# Editing a nanobody against a Diadema fatty acid-binding protein

The nanobody covers a helical stretch and neighbouring loops and strands of fatty acid-binding protein 1, liver-like, from Diadema. This surface mixes leucines and prolines with polar and charged side chains.

Target sequence: MPADFSGTWSIDKHDSFDALLDLLTVPAEKRPPFPITQLTVEITQKGDNMHIKSTTAQGCNDYSFDIGSEFETNLVVWMPKMKVTSAWEGDSVVLTNEQGFKLTRSLEGGQMVTTMGKGDTTAKVYFNKTS

Starting nanobody: QVQLVESGGGLVQAGGSLRLSCAASGFTISGYSAHWYRQAPGKEREWVAAINKGGDITHYADSVKGRFTISRDNAKNTVYLQMNSLKPEDTAVYYCNVTRYSYSRRYKDYWGQGTQVTVSS

This is the structural model for those sequences.
């Protein structure tokens, strides 16, 4: 049974996000101020279809995909647009691209944890469900 | 004594190629992401290409994808932009930028002085 990520999720804390911004080569003028305290992710999951709306202090964006498909997204407004392939890995939703970037959404102890990176560069963002 | 210096610009016919170099002195670029920007007369500066500190992740603006290649040689403290199939609309001053994010809401970055690229039809 796949996990259900539906809900409104607000950032709790993050780890190693500066290393992630360097990995993704986010231009200096587009980088958010740290710490990131305003990030809300609204997820609507219906079967294998997911709609995700990310809201930051710098703006919001949204995207939809069927799990198993390839699509383009920038995840949040200040990240680069990437072509990613989605899949289930156990109870987690995974996005990968051709350059080896991987994003994993998991449910851990009432939180959603988003793990992002490549190789030894790994960032985590922890979200609490608010609705 | 911290500097980035671009070189390799010049006049080239449409369809031609140029290789830009960006050499750093007074600091080591290995810990920095690198970018190329360009600014045509009367236009705002636009981002062109990016490469991460390890050299294994690159991104390009749609207008140059497939024609330009960013690369780096950390041992030579240098970033490159290989520009192929040049078009008159690629005419601009090209700027090298290296940057890294500071955890205290600040970033560190350095900019070169720019090098002129002119593509004649």

Every structure here is modelled, and every effect on binding is a prediction from scoring those models, not a measurement. Each design is compared with the reference, the best so far, beginning with the starting nanobody. Numbering is sequential along each chain and follows no antibody scheme.

## His59→Met

Problem: In the binder's CDR2, His59 hydrogen-bonds to the backbone of target Leu24 and rests against Pro80. How does methionine fare?

Solution: The design ranks worse and is set aside, with no reliable pose. Methionine cannot donate a side-chain hydrogen bond, which may explain the drop.

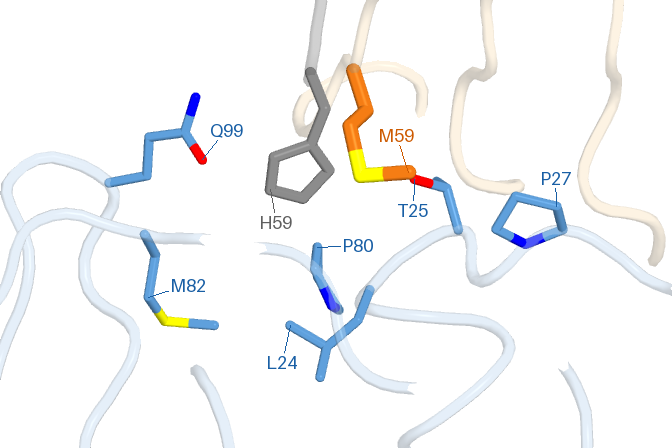
His59→Met near target Leu24 and Pro80, with the old side chain gray, the new one orange and target residues blue. Each close-up shows one of several predicted models, with close polar atoms joined by dashes; some don't hold up in repeat predictions, and the text doesn't count them.

## Asp56→Phe

Problem: Binder Asp56, in CDR2, forms a salt bridge with target Lys118. What does an aromatic ring do here?

Solution: It scores far below the reference, so aspartate stays. The pose is uncertain, but losing the charge that pairs with lysine is a likely cost.

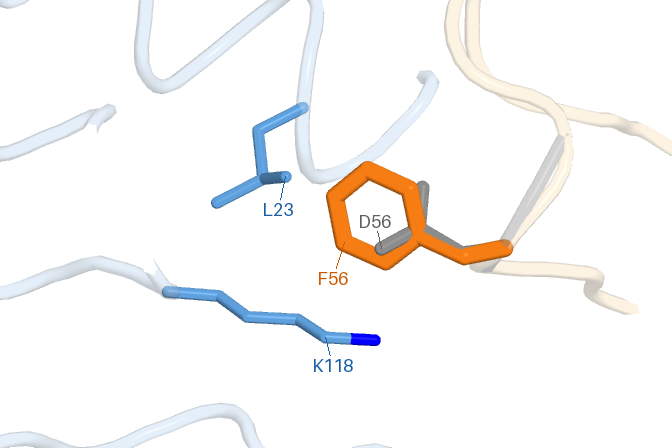
Asp56→Phe, overlaid on the earlier pose, beside target Leu23 and Lys118.

## Asn52→Phe

Problem: Asn52 in the binder's CDR2 lies against target Leu23. What happens with a larger, nonpolar side chain?

Solution: The edit is inferior by the score and is dropped. No dependable pose emerges. Although phenylalanine suits leucine chemically, its ring may not fit here.

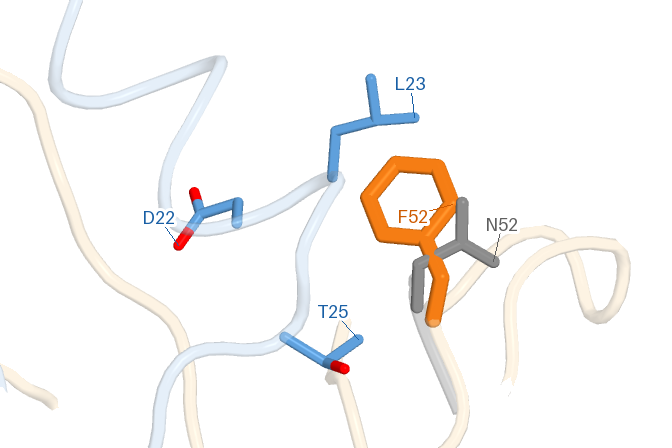
Asn52→Phe with target Asp22, Leu23 and Thr25.

## Arg105→Ser

Problem: Binder Arg105, in CDR3, leans on target Pro33 and Phe34. How does a small serine compare?

Solution: Serine ranks worse, and arginine remains. A short side chain may fail to reach this loop, though the pose is too uncertain to tell.

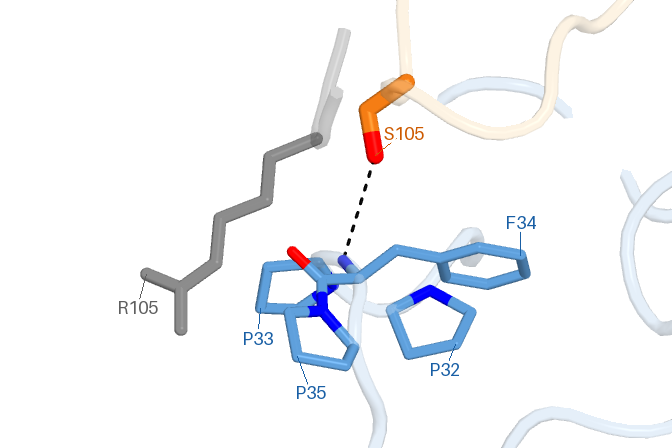
Arg105→Ser beside target Pro33 and Phe34.

## Asp56→Ser

Problem: Serine is polar but neutral. What follows when it replaces binder Asp56, the salt-bridge partner of target Lys118?

Solution: The design scores below the reference and is discarded. Its placement is unclear, but polarity alone probably cannot replace the charge pair.

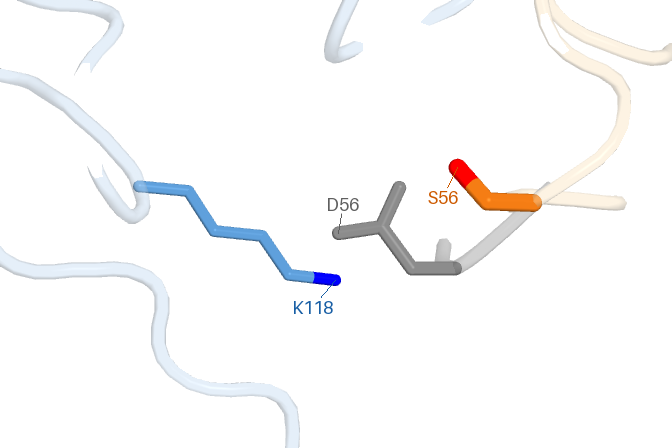
Asp56→Ser with target Lys118.

## Asp56→Glu

Problem: Glutamate has the charge of binder Asp56 and one more methylene. How does it fare opposite target Lys118?

Solution: It ranks far worse, gives no trustworthy pose and is not kept. With phenylalanine and serine also behind, the position seems to need aspartate's short reach as well as its charge.

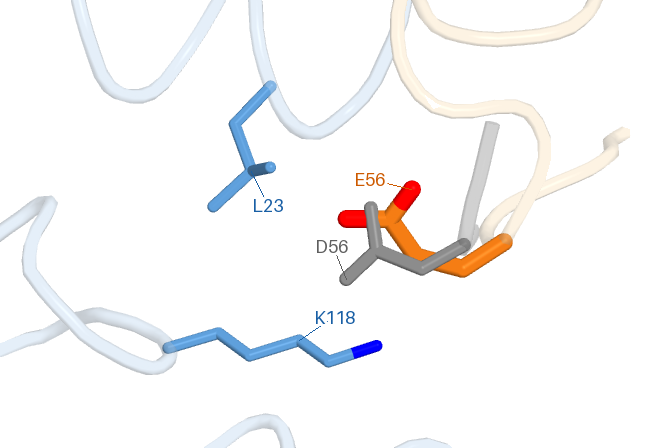
Asp56→Glu near target Leu23 and Lys118.

## Arg100→Asp

Problem: Arg100 in the binder's CDR3 only grazes target Asp22 and Arg31. What does reversing its charge do?

Solution: The result is far inferior by the score, so arginine stays. There is no reliable pose, and the faint original contacts do not explain so large a drop. Repulsion from target Asp22 or an altered CDR3 shape could contribute.

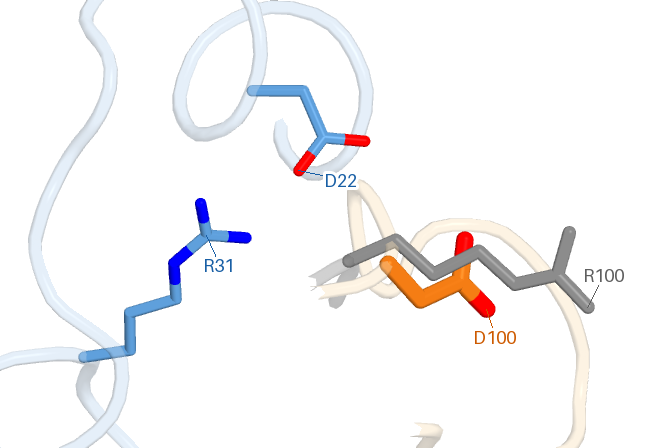
Arg100→Asp, overlaid on the earlier pose, with target Asp22 and Arg31.

## His59→Leu

Problem: Binder His59 touches target Pro80 and bonds to the Leu24 backbone. How does branched, nonpolar leucine compare?

Solution: Leucine scores below the reference and is dropped, its pose unresolved. Like methionine, it lacks histidine's hydrogen-bonding ring, suggesting that nonpolar contact alone is insufficient.

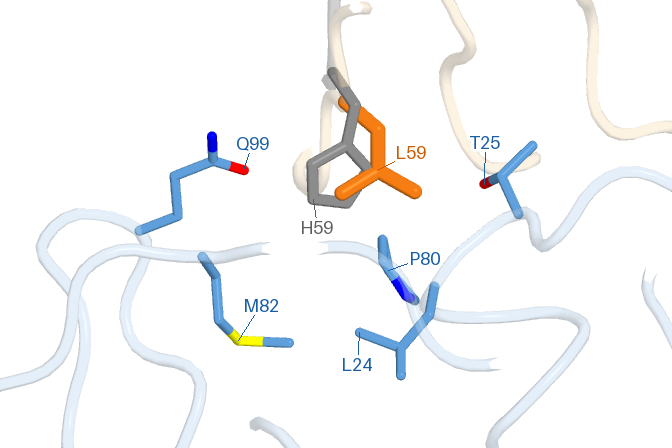
His59→Leu near target Leu24, Thr25 and Pro80.

## Thr99→Ala

Problem: Binder Thr99, in CDR3, brushes target Ala28 and Arg31. What comes of trimming it to alanine?

Solution: The design ranks about level with the reference, which is retained. Ala99 has no stable target contact. Elsewhere, binder Tyr107 gains contact with target Arg31, while binder His35 loses target Pro27. The threonine hydroxyl appears dispensable.

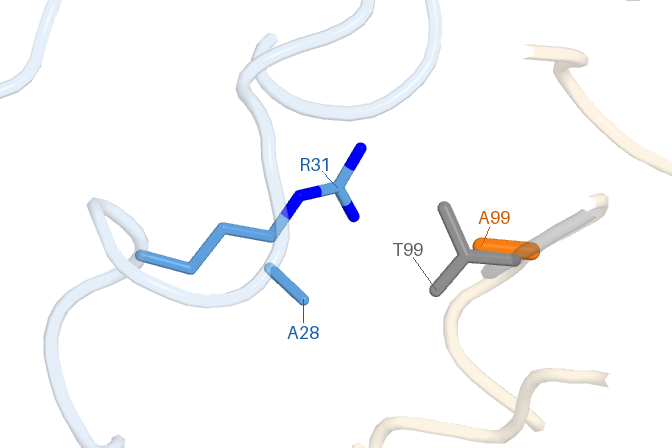
Thr99→Ala with target Ala28 and Arg31.

## Ile57→Phe

Problem: Ile57 in the binder's CDR2 sits against target Leu23 and Lys118. What happens with an aromatic ring in its place?

Solution: This design ranks far better and becomes the reference. Phe57 meets target Leu24, Met82 and Gln99, so the broad ring probably fills a largely nonpolar patch that isoleucine cannot span.

Binder Asp56 also gains packing against target Lys118. Binder Tyr101 trades contact with target Asp18 for Asp22 and gains a hydrogen bond to the Val26 backbone.

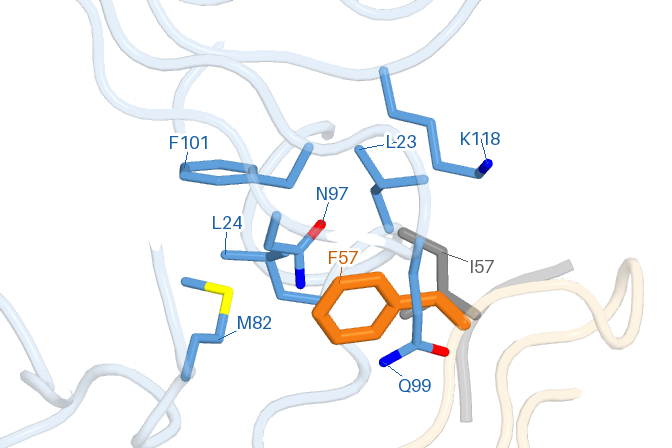
Ile57→Phe among target Leu23, Leu24, Met82, Gln99 and Lys118.

## Ser33→Thr

Problem: With Phe57 carried forward, binder Ser33 in CDR1 touches target Thr25. What does an added methyl group do?

Solution: Threonine is inferior by the score and is not adopted. It touches target Asp22 as well as Thr25. Among other shifts, binder Asn52 loses a backbone hydrogen bond to target Thr25, and binder Phe57 loses target Met82. The added bulk may nudge CDR2 out of place.

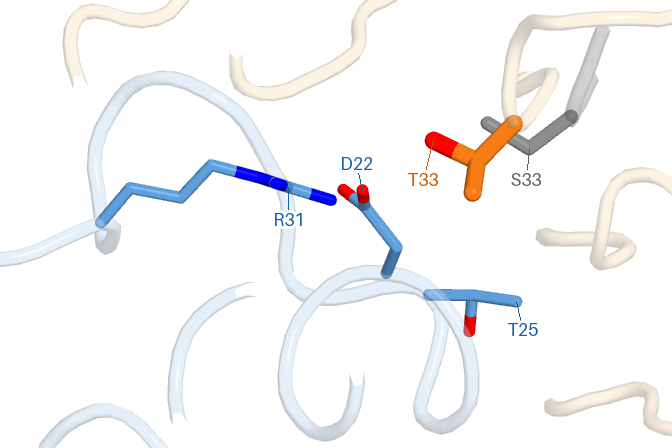
Ser33→Thr near target Asp22, Thr25 and Arg31.

## Phe57→Glu

Problem: Binder Phe57 contacts target Leu24, Met82 and Gln99. How does a charged side chain fare there?

Solution: Glutamate scores far below the reference and is rejected. No pose is dependable, but the likely costs are losing the ring and stripping water from a carboxylate near nonpolar residues.

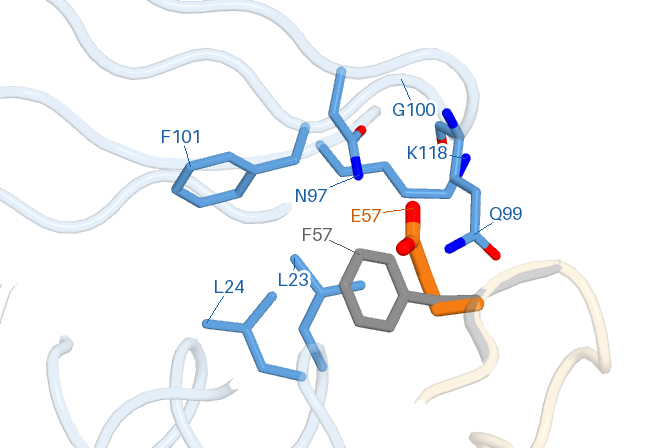
Phe57→Glu, overlaid on the earlier pose, near target Leu24, Gln99 and Phe101.

## Phe57→Tyr

Problem: Tyrosine adds a hydroxyl to the binder ring that meets target Leu24, Met82 and Gln99. What is the effect?

Solution: The design ranks worse, so Phe57 stays. Tyr57 hydrogen-bonds to target Asn97 and touches Leu23, Leu24 and Gln99, but not Met82. Binder His35 and Trp47 lose packing against target Pro27, as does binder Tyr37 against target Glu29. Accommodating the hydroxyl seems to cost more than its bond returns.

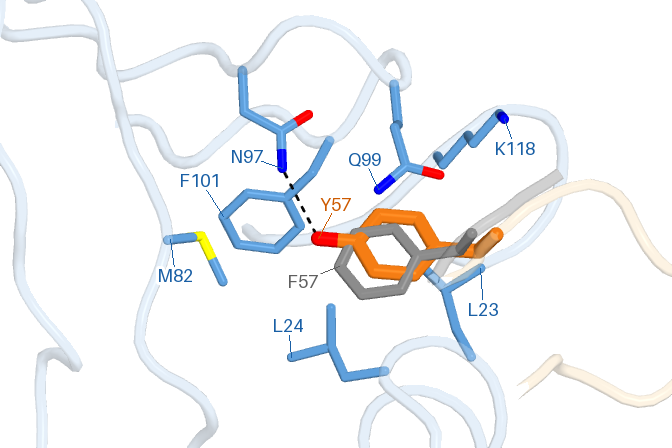
Phe57→Tyr with target Leu24, Met82, Asn97 and Gln99.

## Arg105→Thr

Problem: In the current reference, binder Arg105 has no persistent target contact. How does threonine compare?

Solution: It scores below the reference and is left out. Thr105 has no persistent contact either, so the contacts do not explain this result.

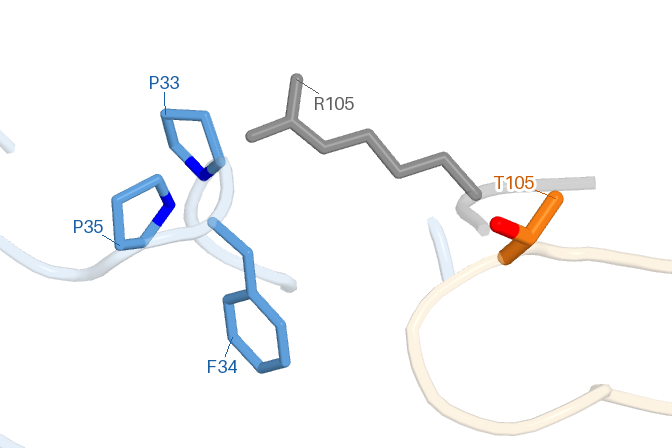
Arg105→Thr near target Pro33, Phe34 and Pro35.

## Thr99→Ile

Problem: Binder Thr99 now makes no lasting contact with the target. What does the larger, nonpolar isoleucine do?

Solution: The design is superior by the score and becomes the reference. Ile99 also lacks lasting target contact, but binder Trp47 now reaches target Lys30, and binder Phe57 reaches target Pro80. Since alanine made little difference in the earlier reference, added bulk may help indirectly by adjusting the nanobody's own packing.

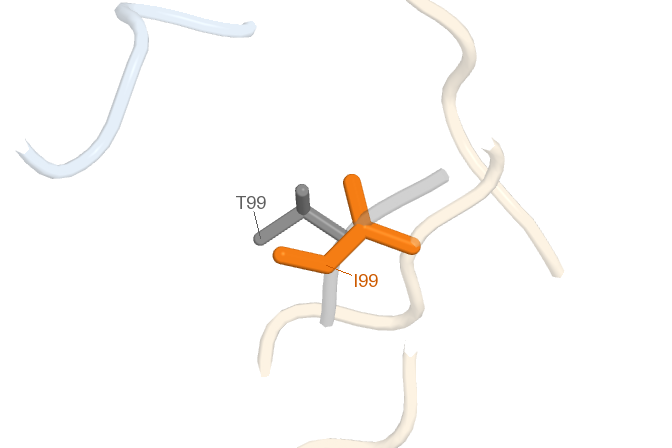
Thr99→Ile, with no target residue close enough to draw.

## Tyr101→Gln

Problem: Binder Tyr101, in CDR3, lies against target Asp22, Thr25 and Arg31 and hydrogen-bonds to the Val26 backbone. How does flexible, polar glutamine fare?

Solution: It ranks far worse, and tyrosine is kept. Gln101 touches target Asp18, hydrogen-bonds to Arg31 and bonds through its own backbone to Asp22. Some contacts appear elsewhere, but binder Trp47 loses target Pro27 and Lys30, and binder Phe57 loses target Pro80. Tyrosine's rigid ring and hydroxyl probably anchor CDR3 in a way glutamine cannot.

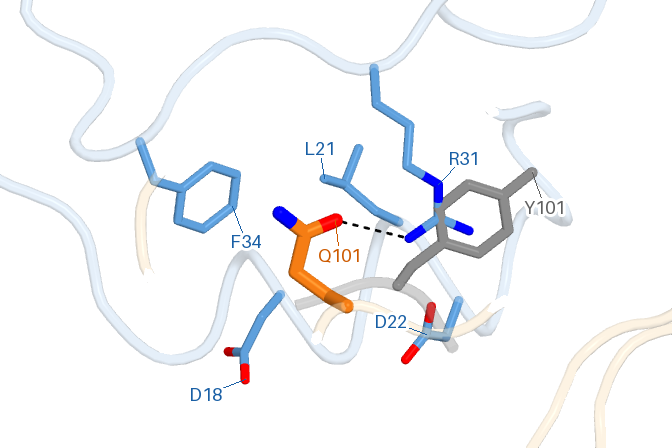
Tyr101→Gln, with the old binder overlaid on the new pose, near target Asp18, Asp22 and Arg31.

## What this target wants from a binder

The best design overall is Ile57→Phe + Thr99→Ile, which ranks far better than the start and has a confidently predicted interface.

Final sequence: QVQLVESGGGLVQAGGSLRLSCAASGFTISGYSAHWYRQAPGKEREWVAAINKGGDFTHYADSVKGRFTISRDNAKNTVYLQMNSLKPEDTAVYYCNVIRYSYSRRYKDYWGQGTQVTVSS

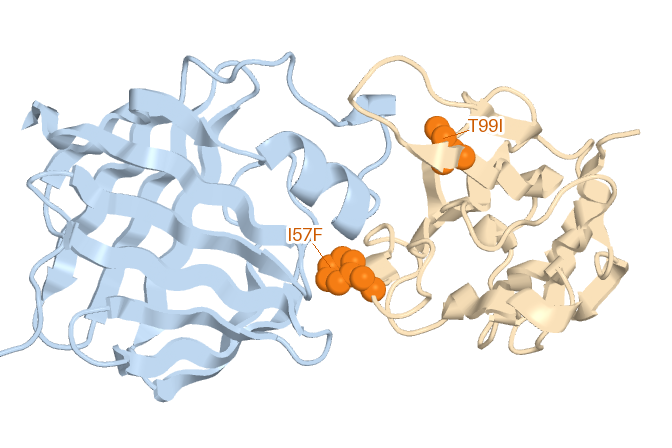
The final complex, with the target pale blue, the binder pale orange and the side chains from Ile57→Phe + Thr99→Ile as orange spheres.

The predictions favor two aromatic anchors on the binder: phenylalanine at 57, against target Leu24, Pro80 and Met82, and tyrosine at 101, bonded to the target's Val26 backbone. In CDR2 they also favor a short acid at 56 for target Lys118 and a hydrogen-bonding histidine at 59. Small serine is preferred at binder position 33, and isoleucine at 99 appears to help indirectly.

The modelled interface also pairs binder Tyr37, Thr58, Asp62 and Lys65 with target Glu29, Gln99, Lys81 and Glu72, respectively, though no edit tests these polar links.

On the binder, the predictions argue against an acid or hydroxyl at 57, a longer or neutral residue at 56, nonpolar replacements at 59, extra bulk at 33 or 52, and removing the ring at 101. They also favor keeping binder Arg100 and Arg105, even though neither holds a steady contact in the final interface.